# Changing a minibinder against a GntR-family regulator

The target is a GntR-family transcriptional regulator from Alphaproteobacteria, or possibly one domain of it: MDDEILQQSEFAHYIGREAETARAIEEDIIFGRLPPGTRLVEDTLLARFGGTRHLIRQALVQLERTGLVVRERNKSAVVRTLSIDEVNKIYEIRELLHRKAAMLIRLPAKETLIERLSVIQASYERHAAEGNLRGVHEANDLFHLTMFAECGNEYLLEEIRRFMLLSLPVRAGSIADAGMRTISTEHHRLMINMLRGRDNWLLAELCVAHLNPSRQHYLERAGMASPLR

The starting binder has 79 residues: DVRRFIRAVVDNFKETGDDDDFFDDESMILLLSSLLVGKDISLDLEEFREAYKKHKKENGLEASAENILDFYDEYIEER

Predicted complex (target, then binder):
């Protein structure tokens, strides 16, 4: 898989020693080693990740910007927990953004886009087979951002990126679940096929439907959503 | 509308000339399931899969999107 493509992912914004520390903490959060609600005590983080207290504090500031970590008033940072209401509101916006972006993509898409997405999807599948959840996560984000970049509206893409970050606690559970990764593979392959067609409505409906499995998986663990009927 | 969506998927594959392997029963069942998440329609995936398998065998049907959509419509109406 092309390392240049991965370096252009959203995670590439973590640069330098501060970014390495933030990425390591993020990985622990995403993959459950630091569960939601966990208090991020600086001494504990320093012992685990090394560096200086200043480096740890700066990493936590970066994680607050991504929405994975929140700071209680005059207290340590905490791994964010999203309520059912917050998830629903975030996903209302994600649906709006993804539907609009899919409708703006010129179809049939350029063959260069199809080739790039196919390479990214192969990387996704390889990482999934290897159990490399960080690779799965990065390939997933790169796939969607690469596709939606073709909507031609950089402001829309930036909002899509922002809400991908806000929804990360929800999406992390799906990344860790083999069944959810299988569903994502099928959806990604369908998106590539639809990009060769001429039906923007079809692409938009799939892009919106693609948001559902991770949301339902998260809500079921929260004990609020039962399967409909 | 689930039927409209699934028919559009089939039509798009015919127009693009892509791989027909996507139309196997499991891929279509997974797609159907993902479309129903967040709608007020409950579908027990394992129960549906077994019912459709039995339906196909009893009626001598081949795997196809149209056959699963026709069965889905009947299955939901009975629920």
């Amino acid at each position: 898989m092309d390392d240049e493509i991965l370096q252009q992912s959203e995670f590439a914004h973590y640069i330098g020693r501060e970014a390495e520390t933030a990425r390591a903490i993020e990985e622990d959060i995403i993959f459950g080693r630091l569960p939601p609600g966990t208090r991020l005590v600086e001494d504990t983080l320093l012992a685990r990740f090394g560096g200086t207290r200043h480096l740890i504090r700066q990493a936590l500031v970066q994680l607050e910007r991504t929405g994975l970590v929140v700071r209680e008033r005059n207290k340590s940072a905490v791994v964010r927990t999203l309520s059912i209401d917050e998830v629903n509101k975030i996903y209302e916006i994600r649906e709006l953004l993804h539907r609009k972006a899919a409708m703006l993509i010129r179809l049939p898409a350029k063959e260069t886009l199809i080739e790039r997405l196919s390479v990214i999807q192969a990387s996704y599948e390889r990482h999934a087979a290897e159990g490399n959840l960080r690779g799965v996560h990065e390939a997933n984000d790169l796939f969607h951002l690469t596709m939606f970049a073709e909507c031609g509206n950089e402001y829309l893409l930036e909002e899509i990126r922002r809400f991908m970050l806000l929804s990360l606690p929800v999406r992390a559970g799906s990344i860790a679940d083999a069944g959810m990764r299988t569903i994502s593979t099928e959806h990604h392959r369908l998106m590539i096929n639809m990009l060769r067609g001429r039906d923007n409505w079809l692409l938009a409906e799939l892009c919106v439907a693609h948001l559902n499995p991770s949301r339902q998986h998260y809500l079921e663990r929260a004990g609020m959503a039962s399967p409909l009927r | 509308d689930v039927r409209r969506f699934i028919r559009a998927v089939v039509d798009n594959f015919k127009e693009t000339g892509d791989d027909d392997d996507f139309f196997d029963d499991e891929s279509m069942i997974l797609l159907l399931s993902s479309l129903l998440v967040g709608k007020d329609i409950s579908l027990d995936l394992e129960e549906f899969r077994e019912a459709y398998k039995k339906h196909k065998k009893e009626n001598g049907l081949e795997a196809s999107a149209e056959n699963i959509l026709d069965f889905y419509d009947e299955y939901i109406e009975e629920r």

The site is mostly helical. At the start, binder helix 1 lays F5 against target L202, E205 and L206, and F13 against L190 and N193. Binder N12, T16 and D18 hydrogen-bond to target N193, while helix 3 runs past target H187, L190 and N212.

All structures and outcomes here are computed, and none has been checked by experiment. Each mutant is built on and compared with the reference, the best design so far. Changes are always in the binder, and residues numbered above 79 belong to the target.

## D18->E/I41->G/L45->F

How does D18->E/I41->G/L45->F change affinity for the target? It probably raises it, and this mutant becomes the reference. E18 keeps the hydrogen bond to N193 but lacks the salt bridge D18 made with R196. Positions 41, in a loop, and 45, in helix 4, have no steady target contact before or after. The contacts do not explain the gain, and no single change can be credited.

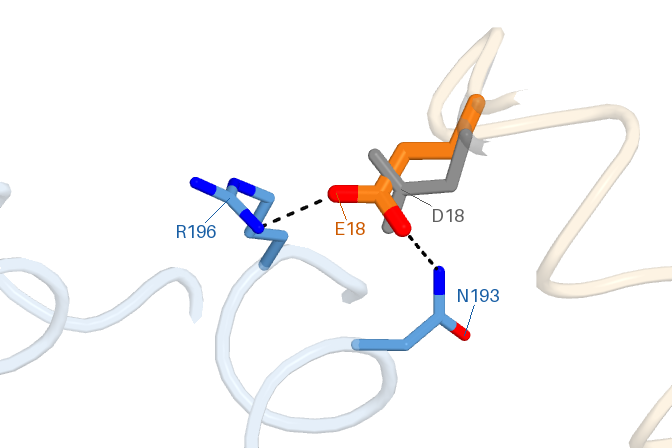
D18->E near target N193 and R196, with the old side chain gray, the new one orange and target residues blue. Only one of the repeated predictions is pictured each time, with dashes for its possible hydrogen bonds; the description keeps to bonds found in a majority of the models.

## F13->T/E18->W/G38->Q

Can F13->T/E18->W/G38->Q be regarded as beneficial for engaging the target? No, it is predicted to be detrimental. T13 only grazes L190 and N193, where the phenylalanine rested. W18 reaches both but gives up the hydrogen bond to N193. In helix 3, Q38 adds contact with A209 and N212, including a backbone hydrogen bond. The losses around N193 may outweigh these additions.

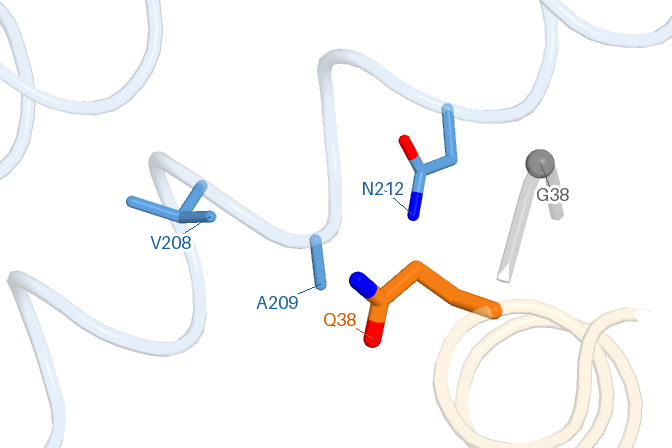
G38->Q near target V208, A209 and N212, with the old binder laid onto the new pose.

## F5->L/T16->R/E18->P

Would F5->L/T16->R/E18->P be a stronger or a weaker candidate for binding? Much weaker, the prediction suggests. L5 keeps E205 but loses the leucines L202 and L206. R16 gains a hydrogen bond to the backbone of N193, while P18 loses steady contact and could strain helix 2. Any of these changes may contribute.

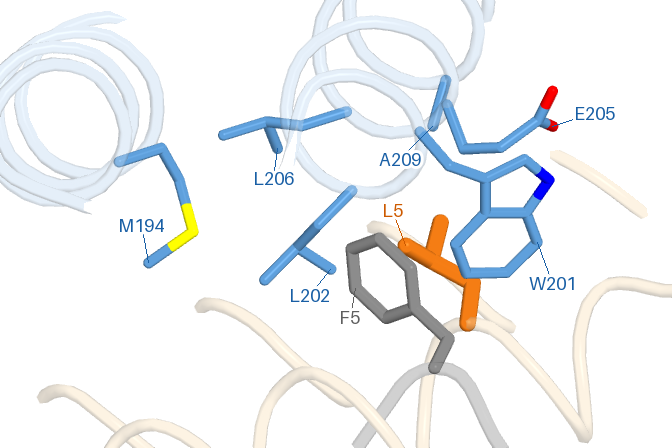
F5->L among target W201, L202, E205 and L206.

## K39->L

Is K39->L likely to make the binder stickier toward the target? Yes, it is predicted to be stickier, and it becomes the reference. In helix 3, the lysine brushed N212, and the leucine brushes A209. An uncharged side chain may suit that small nonpolar neighbor, though such light contact explains little.

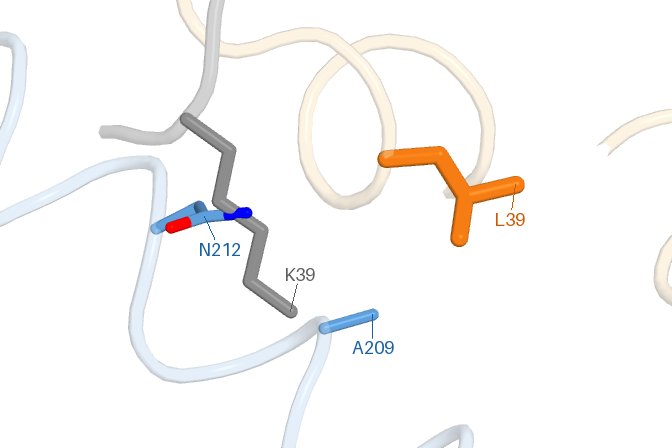
K39->L near target A209 and N212, with the old binder laid onto the new pose.

## L39->F

Is L39->F predicted to strengthen or weaken binding? It is predicted to weaken it, so L39 stays. The ring sits more fully against A209 than leucine did, yet the added contact brings no benefit. Perhaps this spot suits a nonpolar group of only moderate size.

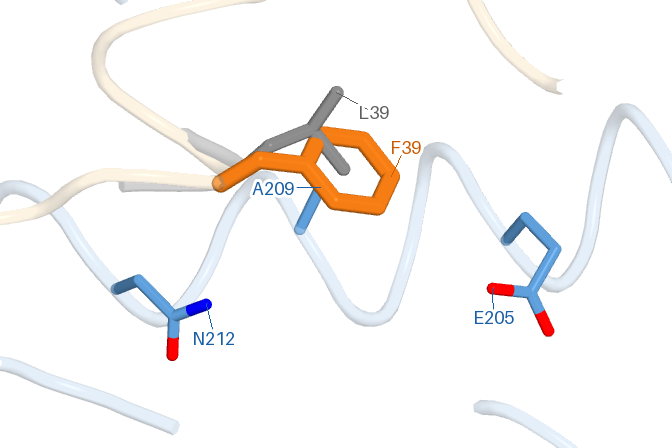
L39->F near target E205, A209 and N212.

## S34->H

What does S34->H do to affinity? It probably lowers it sharply. The serine, in helix 3, nestles against I183 and E186 and has a backbone hydrogen bond with H187. With histidine, the binder cannot be placed reliably, which suggests too little room for a ring.

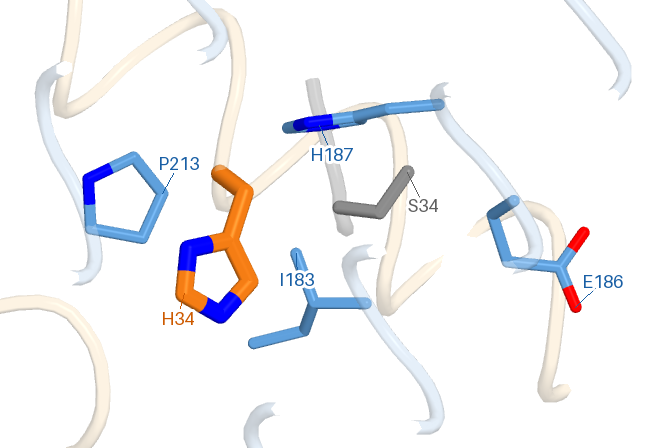
S34->H near target I183, E186 and H187.

## G41->R

Does G41->R benefit engagement of the target? No, it is predicted to be very detrimental. The loop glycine skimmed Q216 and E220. Arginine forms a salt bridge with E95 but comes close to the positively charged R215, and binder V37 loses I183. Repulsion or reduced loop flexibility may cost more than the bridge returns.

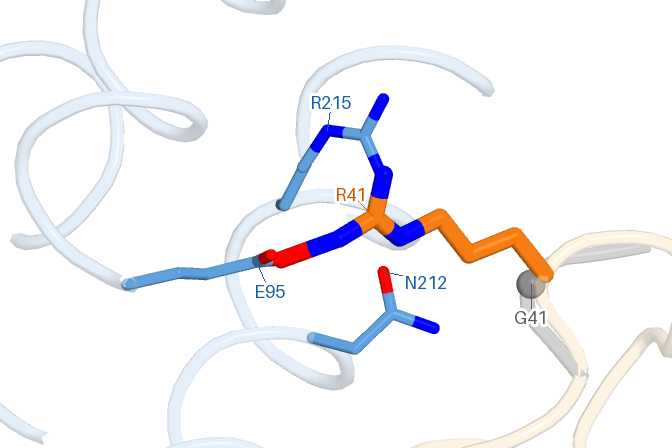
G41->R near target E95, N212 and R215, with the old binder laid onto the new pose.

## L35->Y

Would L35->Y make a stronger or a weaker candidate? Far weaker, as modelled. The helix 3 leucine rests on L190, whereas tyrosine turns to A209 and E205, hydrogen-bonding to the latter. The pose shifts, and despite new contacts elsewhere, binder V9 loses L190 and S34 loses I183 and E186. The larger, more polar residue seems to unseat the helix.

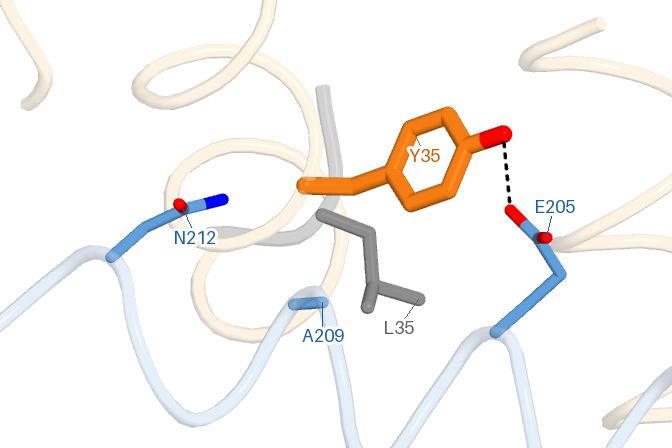
L35->Y near target E205, A209 and N212, with the old binder laid onto the new pose.

## V9->I/F13->A/G38->D

Is V9->I/F13->A/G38->D likely to make the binder stickier? No, it is expected to be much less sticky. I9 extends from L190 to M194 and L202, but A13 hardly reaches N193. D38 touches N212 without glycine's backbone hydrogen bond. Binder S34 also loses E186 and its bond to H187, and L35 leaves L190. Helix 3 appears less well seated, though the responsible change is unclear.

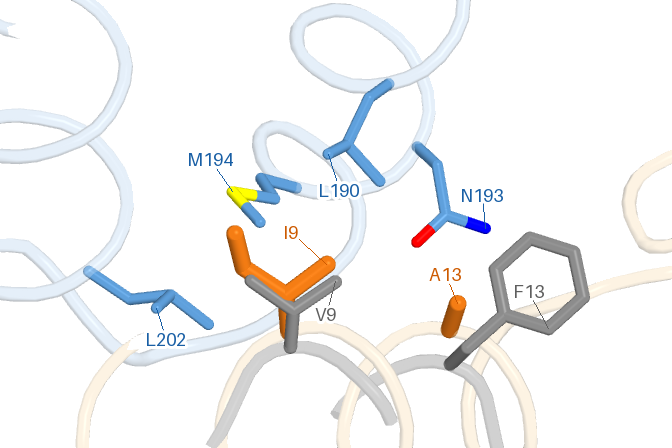
V9->I and F13->A near target L190, N193, M194 and L202.

## F5->K

Is F5->K predicted to strengthen or weaken binding? It is predicted to weaken it greatly. The ring covered L202, E205 and L206, while lysine makes no steady contact and the binder adopts a different pose. This single change suggests that F5 is a hydrophobic anchor that a charged chain cannot replace.

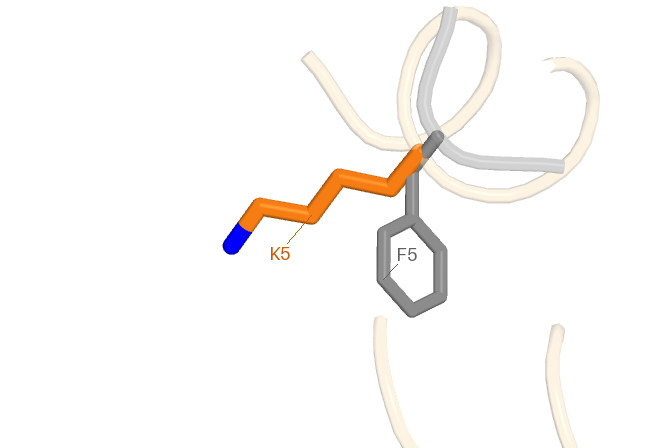
F5->K, with the old binder laid onto the new pose and no target residue close enough to draw.

## A8->L

How does A8->L affect affinity? It probably lowers it. The helix 1 alanine lightly meets W201 and L202, and leucine leans on W201 alone. The contacts give no clear reason, though extra bulk might hold the helix away from the target.

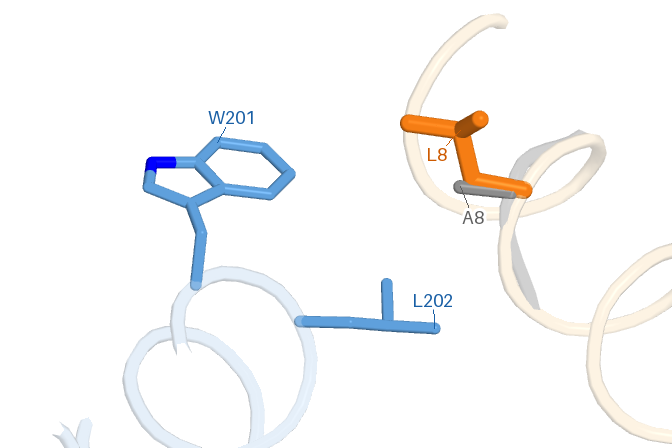
A8->L near target W201 and L202.

## A8->F/F13->N/G38->W

Can A8->F/F13->N/G38->W be considered beneficial? No, it is computed to be highly detrimental. In the reference, A8 skirts W201 and L202, F13 lies on N193, and G38 has a backbone bond with N212. The mutant has no trustworthy placement. Crowding by the new rings and loss of the old one are both plausible causes.

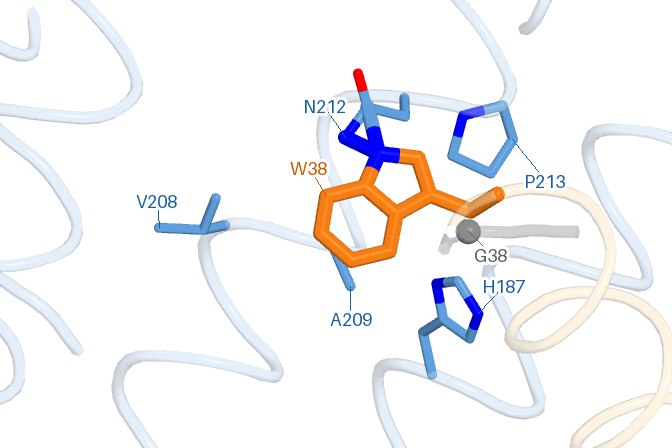
G38->W near target V208, A209, N212 and P213.

## L35->N

Would L35->N be a stronger or a weaker candidate? The model makes it far weaker. Asparagine trades leucine's close fit on L190 for glancing contact with H187, L190 and L206, and binder V37 loses I183 and P213. Together with the tyrosine result, this points to a need for a medium-sized nonpolar side chain.

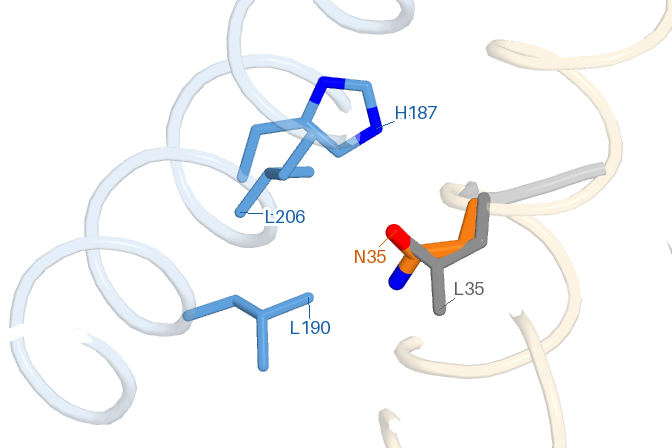
L35->N near target H187, L190 and L206.

## G38->A

Is G38->A likely to make the binder stickier? Yes, stickier by prediction, and it becomes the reference. Alanine keeps the backbone hydrogen bond to N212 and adds contact with A209 and P213, although binder V37 loses I183 and P213. The methyl group may fill a shallow gap and steady the helix. Larger residues here appeared only alongside other changes, so their own effects are unknown.

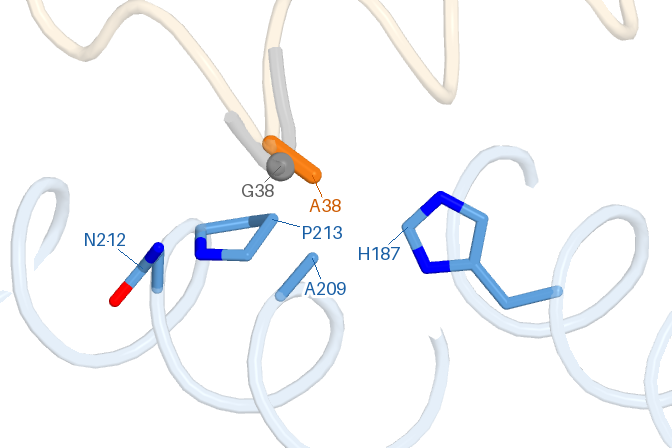
G38->A near target H187, A209, N212 and P213.

## L30->M

Is L30->M predicted to strengthen or weaken binding? Neither; predicted binding stays about the same, and L30 is kept. Leucine, in helix 3, touches T182 and E186, and methionine keeps only E186. The position seems to tolerate either nonpolar chain.

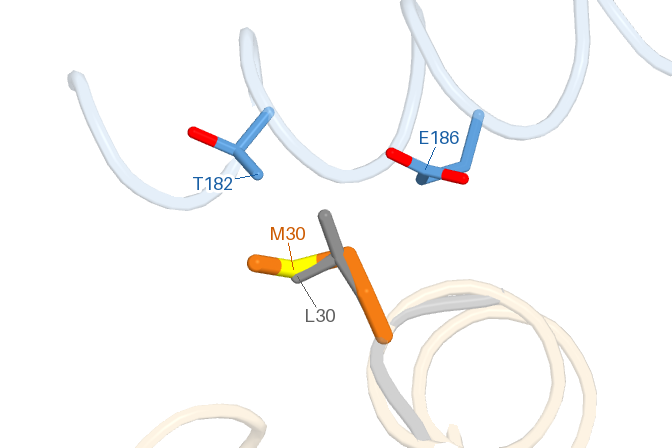
L30->M near target T182 and E186.

## E26->D

How does E26->D change affinity? It probably leaves it unchanged, and E26 is kept. Neither acid makes steady target contact from this helix 3 position, so shortening the side chain plausibly matters little.

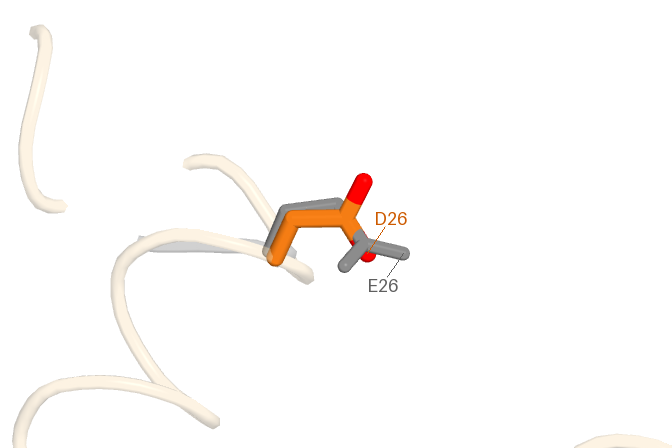
E26->D, with no target residue close enough to draw.

## The resulting design

The best design carries D18->E/G38->A/K39->L/I41->G/L45->F: DVRRFIRAVVDNFKETGEDDDFFDDESMILLLSSLLVALDGSLDFEEFREAYKKHKKENGLEASAENILDFYDEYIEER

It is predicted to bind far better than the start, with a confidently modelled interface. In this model, binder F45 rests on target T182 and I183, and E18 forms a salt bridge with R196. Neither contact was steady when those changes first appeared.

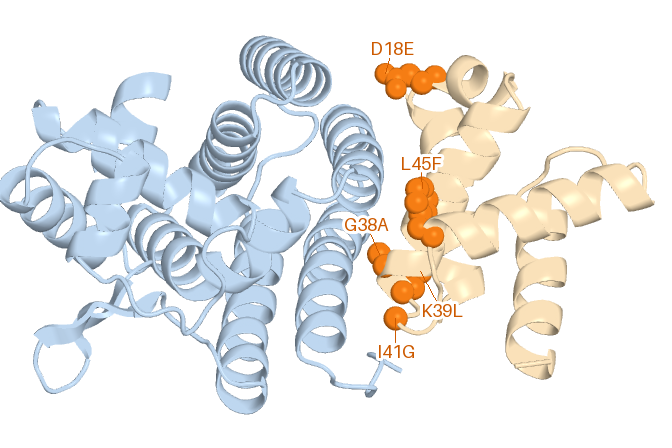
The whole final complex, target pale blue and binder pale orange, with side chains that differ from the start as orange spheres.

## What this target wants

The predictions favor nonpolar cover for the target's leucines: binder F5 on L202 and L206, and V9, F13, L31 and L35 around L190. Single changes support F5 and L35, while F13 was replaced only in combinations. Target N193 takes hydrogen bonds from binder N12, T16 and E18, with the acid also pairing with R196.

Small side chains are favored where the helices approach closely: A8 near target W201, S34 by H187, and A38 against A209 and P213. Leucine does better than lysine or phenylalanine at binder position 39, while positions 26 and 30 tolerate the conservative swaps tried.

The predictions argue against charge at binder position 5, added bulk at 8 or 34, tyrosine or asparagine at 35, and arginine at 41 near target R215. A new hydrogen bond or salt bridge seems a poor trade when it disturbs the fit elsewhere.